# Side chains at the interface of a minibinder and YbeY

A tryptophan on one of the target's helices is the landmark of this site, offering its broad indole ring to the binder. The target is endoribonuclease YbeY from Bradymonadales, and the binder is a 67-residue miniprotein with three helices and a C-terminal tail.

Target sequence: MSTEITTQGTAEQHPRAKALIQTIAKRAASHFRALGLADPELSVVLCDNDTIHAINKEWRGEDKPTDVLSFPLHEFEEPGVFDPMLTAFDGEDGPGLSLGDIIISLEYAEGLLETREHHRRVAQELGVAPESLAWSFDDEVHFLLIHGILHLVGHDHMEVDEEEAMKAEERRLWEHAAAETQGDN

Starting binder sequence: RPRRRAALELFRIAYLIAKRQARAEGVGRPTFSSFLAALRAYLEANPDSAELWREGAEEYIGNYDDR

Modelled complex:
Amino acid sequence: MSTEITTQGTAEQHPRAKALIQTIAKRAASHFRALGLADPELSVVLCDNDTIHAINKEWRGEDKPTDVLSFPLHEFEEPGVFDPMLTAFDGEDGPGLSLGDIIISLEYAEGLLETREHHRRVAQELGVAPESLAWSFDDEVHFLLIHGILHLVGHDHMEVDEEEAMKAEERRLWEHAAAETQGDN
Amino acid sequence: RPRRRAALELFRIAYLIAKRQARAEGVGRPTFSSFLAALRAYLEANPDSAELWREGAEEYIGNYDDR
Repeated sequence: MSTEITTQGTAEQHPRAKALIQTIAKRAASHFRALGLADPELSVVLCDNDTIHAINKEWRGEDKPTDVLSFPLHEFEEPGVFDPMLTAFDGEDGPGLSLGDIIISLEYAEGLLETREHHRRVAQELGVAPESLAWSFDDEVHFLLIHGILHLVGHDHMEVDEEEAMKAEERRLWEHAAAETQGDN
Repeated sequence: RPRRRAALELFRIAYLIAKRQARAEGVGRPTFSSFLAALRAYLEANPDSAELWREGAEEYIGNYDDR
């Protein structure tokens, strides 16, 4: 119940969508633990290029599709640092802290998976050689989820030092989630 | 940054409007579509807020591929 995943457009019939709904919920819970957040609420929308294009154009003024969009509800004094006043603000109107919405185009993610430039960028961020990186479609979607969550908790990449800090956190969350699944043996 | 703070206030107002509507309809939380509809309606009704939106609020809607 803390993470709600829905589909729009062609994503409802995407062959990976049902599996991704389950794995996204598990990954989000891992990321919240790694960030020290106690049971926040999150909404994730899986969609197609036409859907995310319309949102990107209306709300960012960019007439093109994109991979992920994030709509935050909170300003953090430091990225990832929880402000107790946020729970007081939400008091009697609802449970817990809603972080906002993350919108991911499954269609855009498929296109990224096919490009060597993107593959190298991911490998560099994760600190591995590109030829050693095994990167599935599900991996791409899960990585975009991390990026979206970090935006919702106050990370940004507009400045060089902000970008470096965000990349370090993306890698940390990725590795944390991987360690948790390996520990299930 | 006053414009970023103002944009987040708009998101929070729209979220609360959509949340009240969801509760009135007997559902647990608002959909993203209802949140956007509330935000759009609020900006249409509040021209000062719409002007602040146009001046920089979209910077808070993050993406990965755009640098």

Every structure described here, and every gain, loss or lack of change in binding, was computed rather than measured. Each mutant was made from, and compared with, the best design at that point, called the parent sequence.

## 1. Glycine in place of Arg5

With the parent sequence as the baseline, glycine in place of Arg5 kept predicted affinity about level. The arginine, on the binder's first helix, had formed a salt bridge with the target's Glu75, which glycine only grazed. Ion pairs at the edge of an interface compete with water and often contribute little, as may have been the case here. The mutation was not kept.

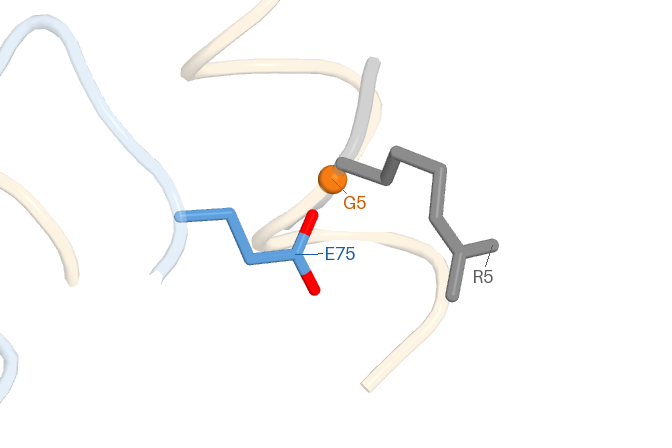
Glycine (orange) in place of the binder's Arg5 (gray), with the target's Glu75 in blue. The close-ups each come from a single predicted structure, whose polar contacts are dashed; the description keeps to bonds found in a majority of the models.

## 2. Histidine in place of Arg67

The sequence containing histidine in place of Arg67 was predicted to bind with much the same tightness. This is the last residue of the tail, and both side chains merely brushed the target's His157, so there was apparently little to lose or gain. The parent sequence stood.

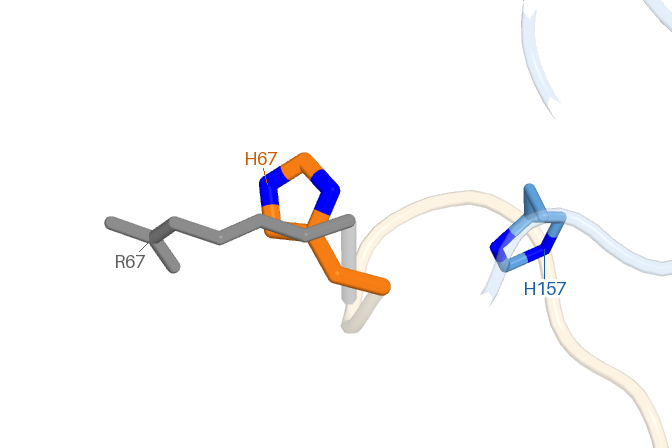
Histidine in place of Arg67, beside the target's His157.

## 3. Glutamate in place of Tyr64

Next came glutamate in place of Tyr64, and modelled binding was essentially unaffected by it. In the tail, the tyrosine had rested against the target's Phe143, Leu144 and His147, hydrogen bonding to Glu125 and, through its backbone, to Asp67. Glutamate lay against the target's Asp67 and His147 and hydrogen bonded to the histidine, but sat near the like charge of Glu170. The new bond may have offset some of the losses. Tyrosine was retained.

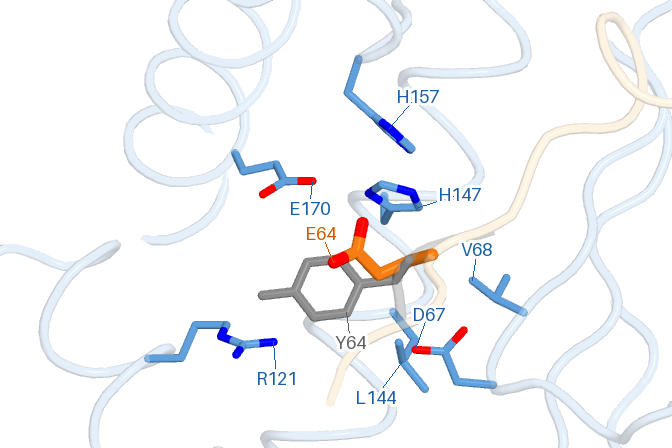
Glutamate in place of Tyr64, with target residues including Asp67, Leu144, His147 and Glu170.

## 4. Arginine in place of Ser33

In the mutant with arginine in place of Ser33, the computed association was about as strong as in the parent sequence. The serine, on the second helix, had hydrogen bonded to the target's Gln8, whereas arginine made only glancing contact with it. That bond seemed dispensable, and the mutation was set aside.

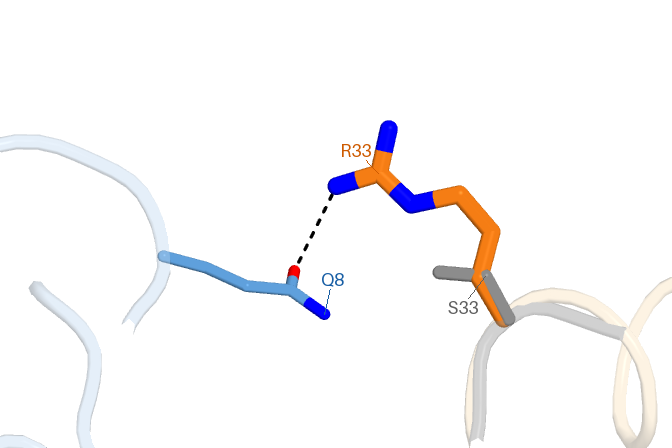
Arginine in place of Ser33, next to the target's Gln8.

## 5. Histidine in place of Phe32

Histidine in place of Phe32 likely left complex formation unaffected, by the prediction. From the second helix, phenylalanine had nestled against Val45, Phe71, Asp101 and Ile103 on the target's strands. Histidine preserved those contacts and added a hydrogen bond to Asp101. Another flat ring could plausibly fill the same space, with the new bond compensating for its greater polarity. Phenylalanine stayed.

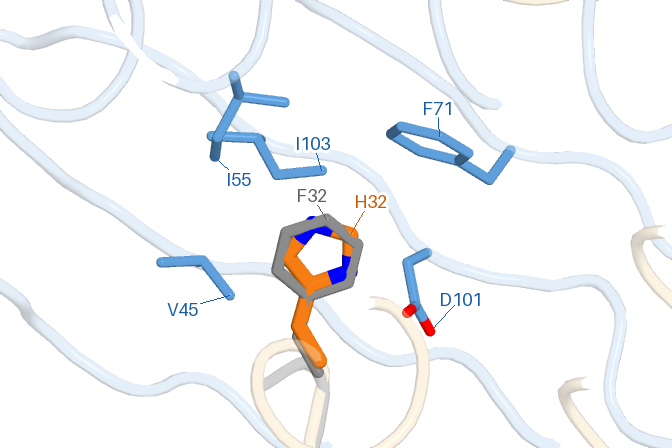
Histidine in place of Phe32, among the target's Val45, Ile55, Phe71, Asp101 and Ile103.

## 6. Valine in place of Arg40

With valine in place of Arg40, binding was expected to be comparable. This second-helix arginine had paired with the target's Glu58 while leaning on Trp59, the landmark tryptophan. Valine gave up the salt bridge but still met the indole, and the binder's Phe32 and Leu36 picked up contact with the target's Ile55. Nonpolar packing may have been enough here. The parent sequence was unchanged.

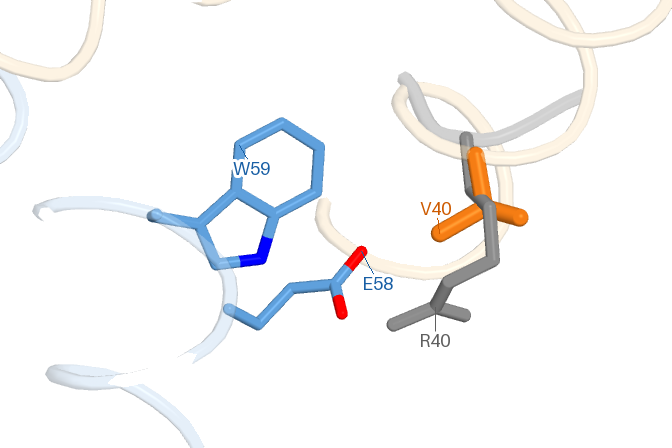
Valine in place of Arg40, with the target's Glu58 and Trp59.

## 7. Methionine in place of Ile61

Relative to the parent sequence, methionine in place of Ile61 held predicted affinity near baseline. At the start of the tail, both residues lay against the target's Trp59, Arg60, Leu69 and Phe71. The binder lost backbone hydrogen bonds from position 61 to the target's Arg60 and from Gly62 to the target's Ser70, but a flexible hydrophobic side chain apparently covered the patch well enough. Methionine was not carried forward.

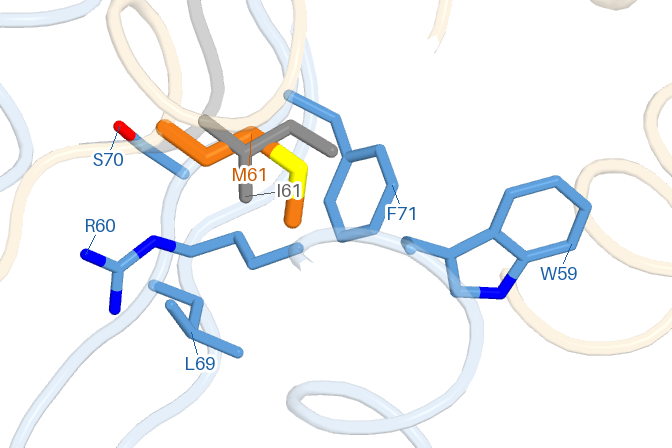
Methionine in place of Ile61, among the target's Trp59, Arg60, Leu69, Ser70 and Phe71.

## 8. Lysine in place of Phe32

The sequence containing lysine in place of Phe32 was predicted to bind far more loosely. The mutant could not be placed reliably on the target, so there were no new contacts to inspect. Phenylalanine and histidine had both laid a ring against the target's Val45, Phe71 and Ile103. A flexible, charged chain probably suited that greasy surface poorly, even with the target's Asp101 nearby. The mutation was discarded.

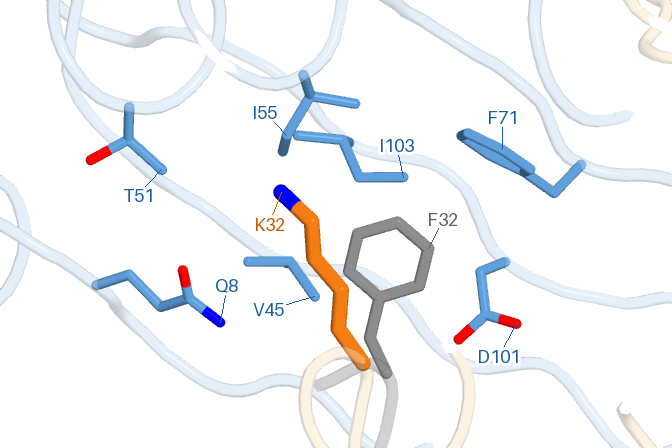
Lysine in place of Phe32, laid onto the parent sequence's pose, with target residues including Val45, Phe71, Asp101 and Ile103.

## 9. Glutamate in place of Arg12

This mutant carried glutamate in place of Arg12, and computed binding was little affected by it. The first-helix arginine had lain along the target's Leu73 and Phe89, hydrogen bonding to His74 and the Leu73 backbone. Glutamate traded all of that for contact with the target's Pro95. The contacts did not explain why the charge reversal cost so little. Arginine remained.

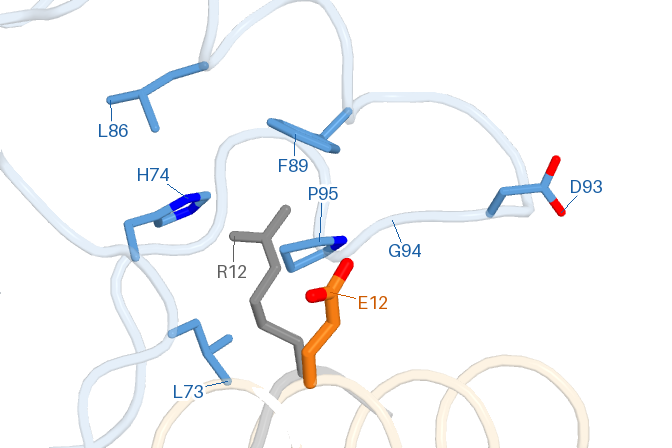
Glutamate in place of Arg12, with target residues including Leu73, His74, Phe89 and Pro95.

## 10. Tyrosine in place of Phe11

In the mutant with tyrosine in place of Phe11, the modelled association was stronger than in the parent sequence. Phenylalanine, on the first helix, had sat against the target's Phe71 and Pro72. Tyrosine packed with Phe71 and Leu73 and reached the target's Asp101 with a hydrogen bond. The likely advantage was that the hydroxyl gave the carboxylate a partner without sacrificing aromatic packing.

Elsewhere, the binder's Trp53 gained a hydrogen bond to the backbone of the target's Trp59, which may also have helped, while the binder's Phe35 came away from the target's Phe71. This mutant became the parent sequence.

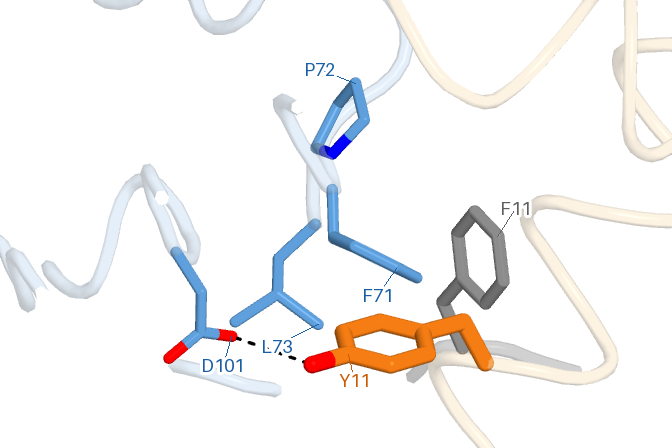
Tyrosine in place of Phe11, with the target's Phe71, Pro72, Leu73 and Asp101.

## 11. Aspartate in place of Glu58

Aspartate in place of the binder's Glu58 was predicted to leave complex formation much as it was. On the third helix, glutamate had rested against the target's Arg60, and the shorter aspartate formed a salt bridge with it. Both sat near the target's acidic Glu62. The binder's tail meanwhile lost hydrogen bonds to the target's Arg60 and Asp67, perhaps cancelling the gain. The mutation was not adopted.

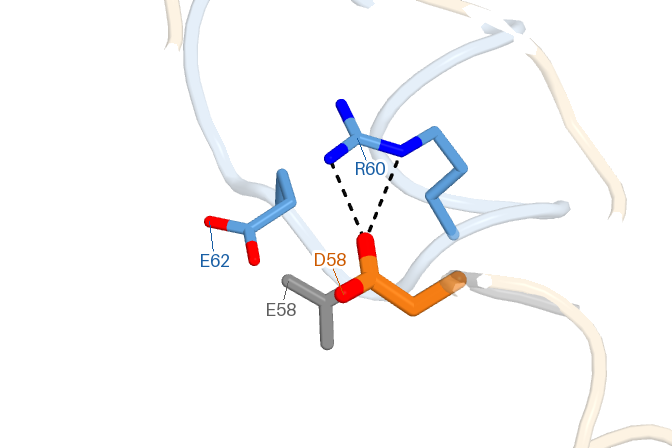
Aspartate in place of the binder's Glu58, with the target's Arg60 and Glu62.

## 12. Leucine in place of Ile61

With leucine in place of Ile61, binding was expected to be similar. Leucine maintained packing with the target's Trp59, Arg60 and Phe71, but lost Leu69 and the backbone hydrogen bond to Arg60. Together with the methionine result, this suggested that the patch accepts hydrophobic side chains of similar size and different shape. Isoleucine was kept.

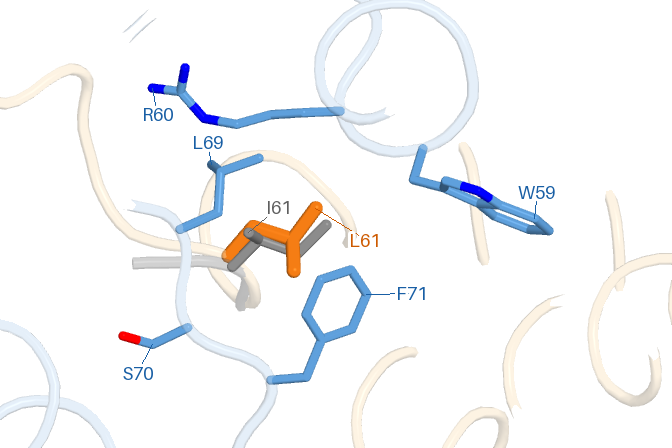
Leucine in place of Ile61, among the target's Trp59, Arg60, Leu69, Ser70 and Phe71.

## 13. Tyrosine in place of Leu43

Against the parent sequence, tyrosine in place of Leu43 lowered predicted affinity sharply. The second-helix leucine had only skimmed the target's Trp59 in this parent, and tyrosine actually packed against it, so the contacts did not account for the drop. The larger ring may have disturbed the fit between the binder's own helices, but that is conjecture. Leucine stayed.

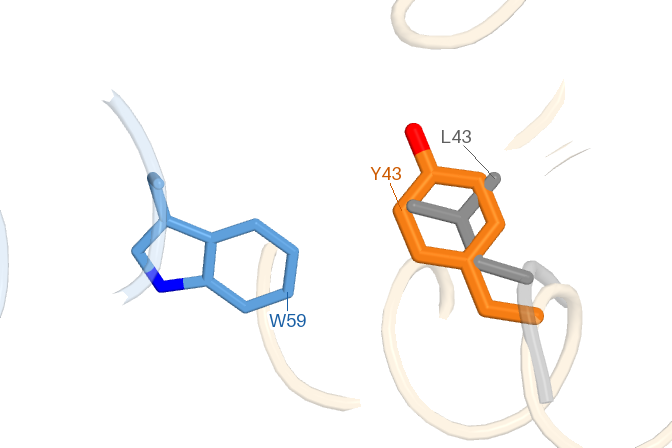
Tyrosine in place of Leu43, beside the target's Trp59.

## 14. Lysine in place of Phe35

The sequence containing lysine in place of Phe35 was predicted to bind more tightly. This second-helix phenylalanine had scarcely reached the target's Asp101, whereas lysine formed a salt bridge with it. A ring doing little at the interface thus gave way to a complementary charge, the probable source of the gain. At position 32, by contrast, lysine had displaced a well-packed ring.

The binder's Arg29 also gained hydrogen bonds to the backbone of the target's Ser2 and Leu42, and Phe32 met the target's Ile55. Lys35 was carried forward alongside Tyr11 in the new parent sequence.

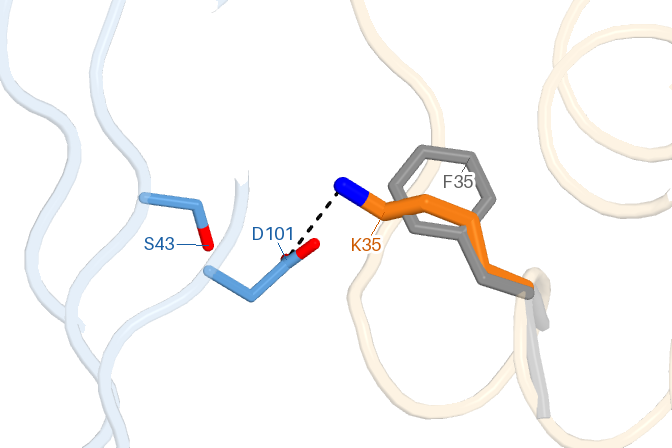
Lysine in place of Phe35, with the target's Ser43 and Asp101.

## 15. Methionine in place of Asn63

Here methionine in place of Asn63 was examined, and modelled binding was largely unaffected. In the tail, asparagine had hydrogen bonded to the target's Arg60 and Thr66. Methionine lost those bonds but still leaned on Arg60, while its backbone kept bonds to the target's His147 and His157 and added His151. The main chain may matter more than the side chain here. Asparagine was retained.

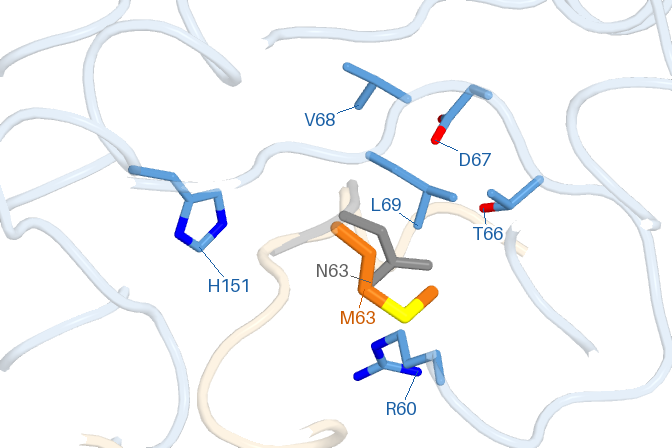
Methionine in place of Asn63, with target residues including Arg60, Thr66 and His151.

## 16. Histidine in place of Arg29

In the mutant with histidine in place of Arg29, the computed association was about as strong as before. From the loop following the first helix, arginine had formed salt bridges with the target's Glu4 and Glu41 and hydrogen bonds to the backbone of Met1, Ser2 and Leu42. Histidine offered just a hydrogen bond to Glu41. The elaborate polar network was apparently worth less than it looked. The parent sequence stood.

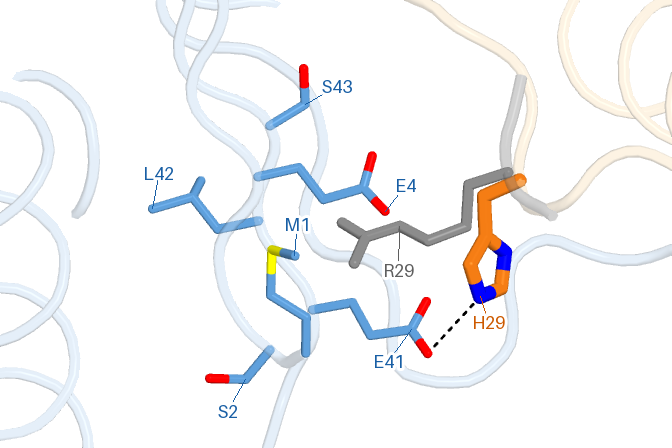
Histidine in place of Arg29, with target residues including Met1, Ser2, Glu4, Glu41 and Leu42.

## 17. Leucine in place of Gly62

Leucine in place of Gly62 likely made little difference to complex formation, as modelled. The main-chain hydrogen bond between this tail position and the target's Ser70 survived, and the new side chain reached the target's His151. There seemed to be room for it, though the binder's Asn63 lost its packing against the target's Arg60. Glycine remained.

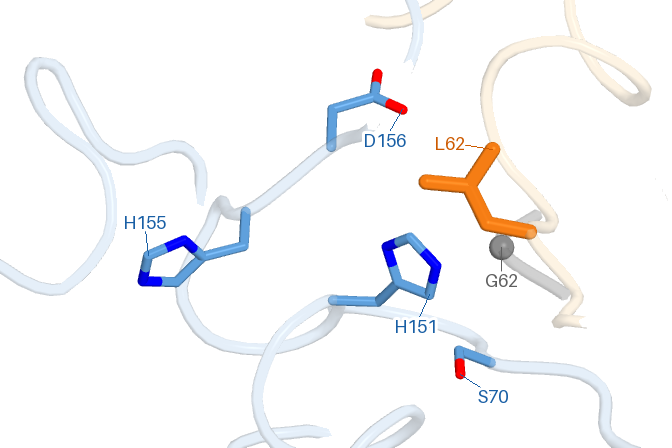
Leucine in place of Gly62, with the target's Ser70, His151, His155 and Asp156.

## 18. Serine in place of Tyr64

With serine in place of Tyr64, binding was expected to be comparable. In this parent, tyrosine had contacted the target's Asp67, Leu144 and His147. Serine lost Leu144, stayed against His147 and used its side chain to hydrogen bond to Asp67, which tyrosine had done through its backbone. As with glutamate, the ring appeared unnecessary. The mutation was not kept.

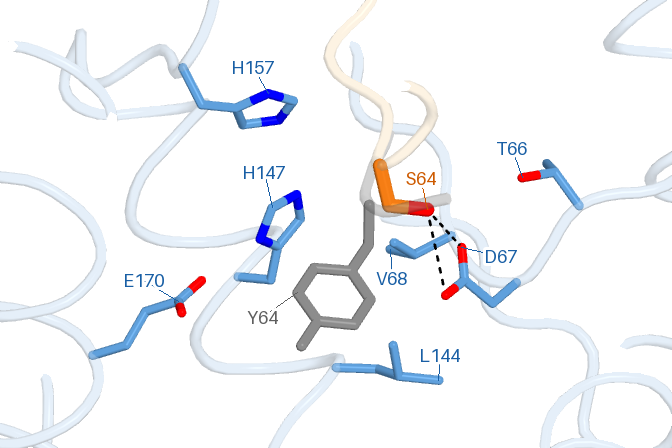
Serine in place of Tyr64, with target residues including Asp67, Leu144 and His147.

## What this target wants from a binder

The best design overall carried tyrosine in place of Phe11 and lysine in place of Phe35. It was predicted to bind far better than the starting design, and its interface was modelled with confidence.

Final binder sequence: RPRRRAALELYRIAYLIAKRQARAEGVGRPTFSSKLAALRAYLEANPDSAELWREGAEEYIGNYDDR

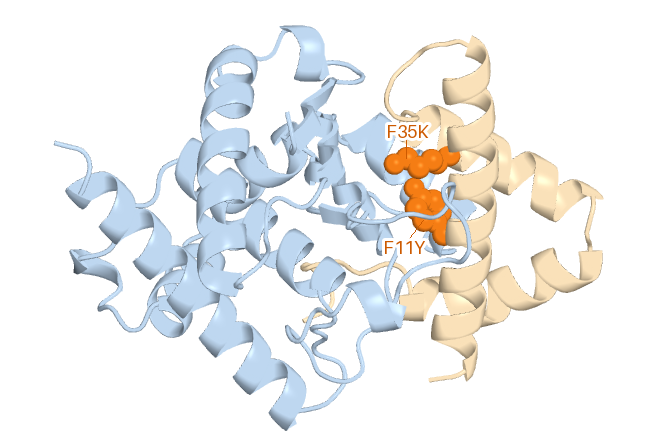
The whole final complex, with the target pale blue, the binder pale orange and the binder's Tyr11 and Lys35 as orange spheres.

The predictions favor a binder that covers the hydrophobic surface around the target's Trp59 and Phe71 while supplying partners for its Asp101. On the binder, that means an aromatic ring bearing a hydroxyl at position 11, a positive side chain at 35, and a flat ring at 32, where phenylalanine and histidine both served. Position 61 suits a medium-sized hydrophobic residue. The binder's Leu36, Leu39 and Trp53 also cover the target's tryptophan, although their importance was not tested.

The predictions were largely indifferent to individual changes at the binder's arginines 5, 12, 29, 40 and 67, at Ser33, and at tail positions 62 to 64, even when attractive polar contacts disappeared. They argue strongly against lysine at 32 and tyrosine at 43. They favor preserving the packed ring at 32 and the leucine at 43, and introducing charge where it can meet the target's Asp101 without displacing hydrophobic packing.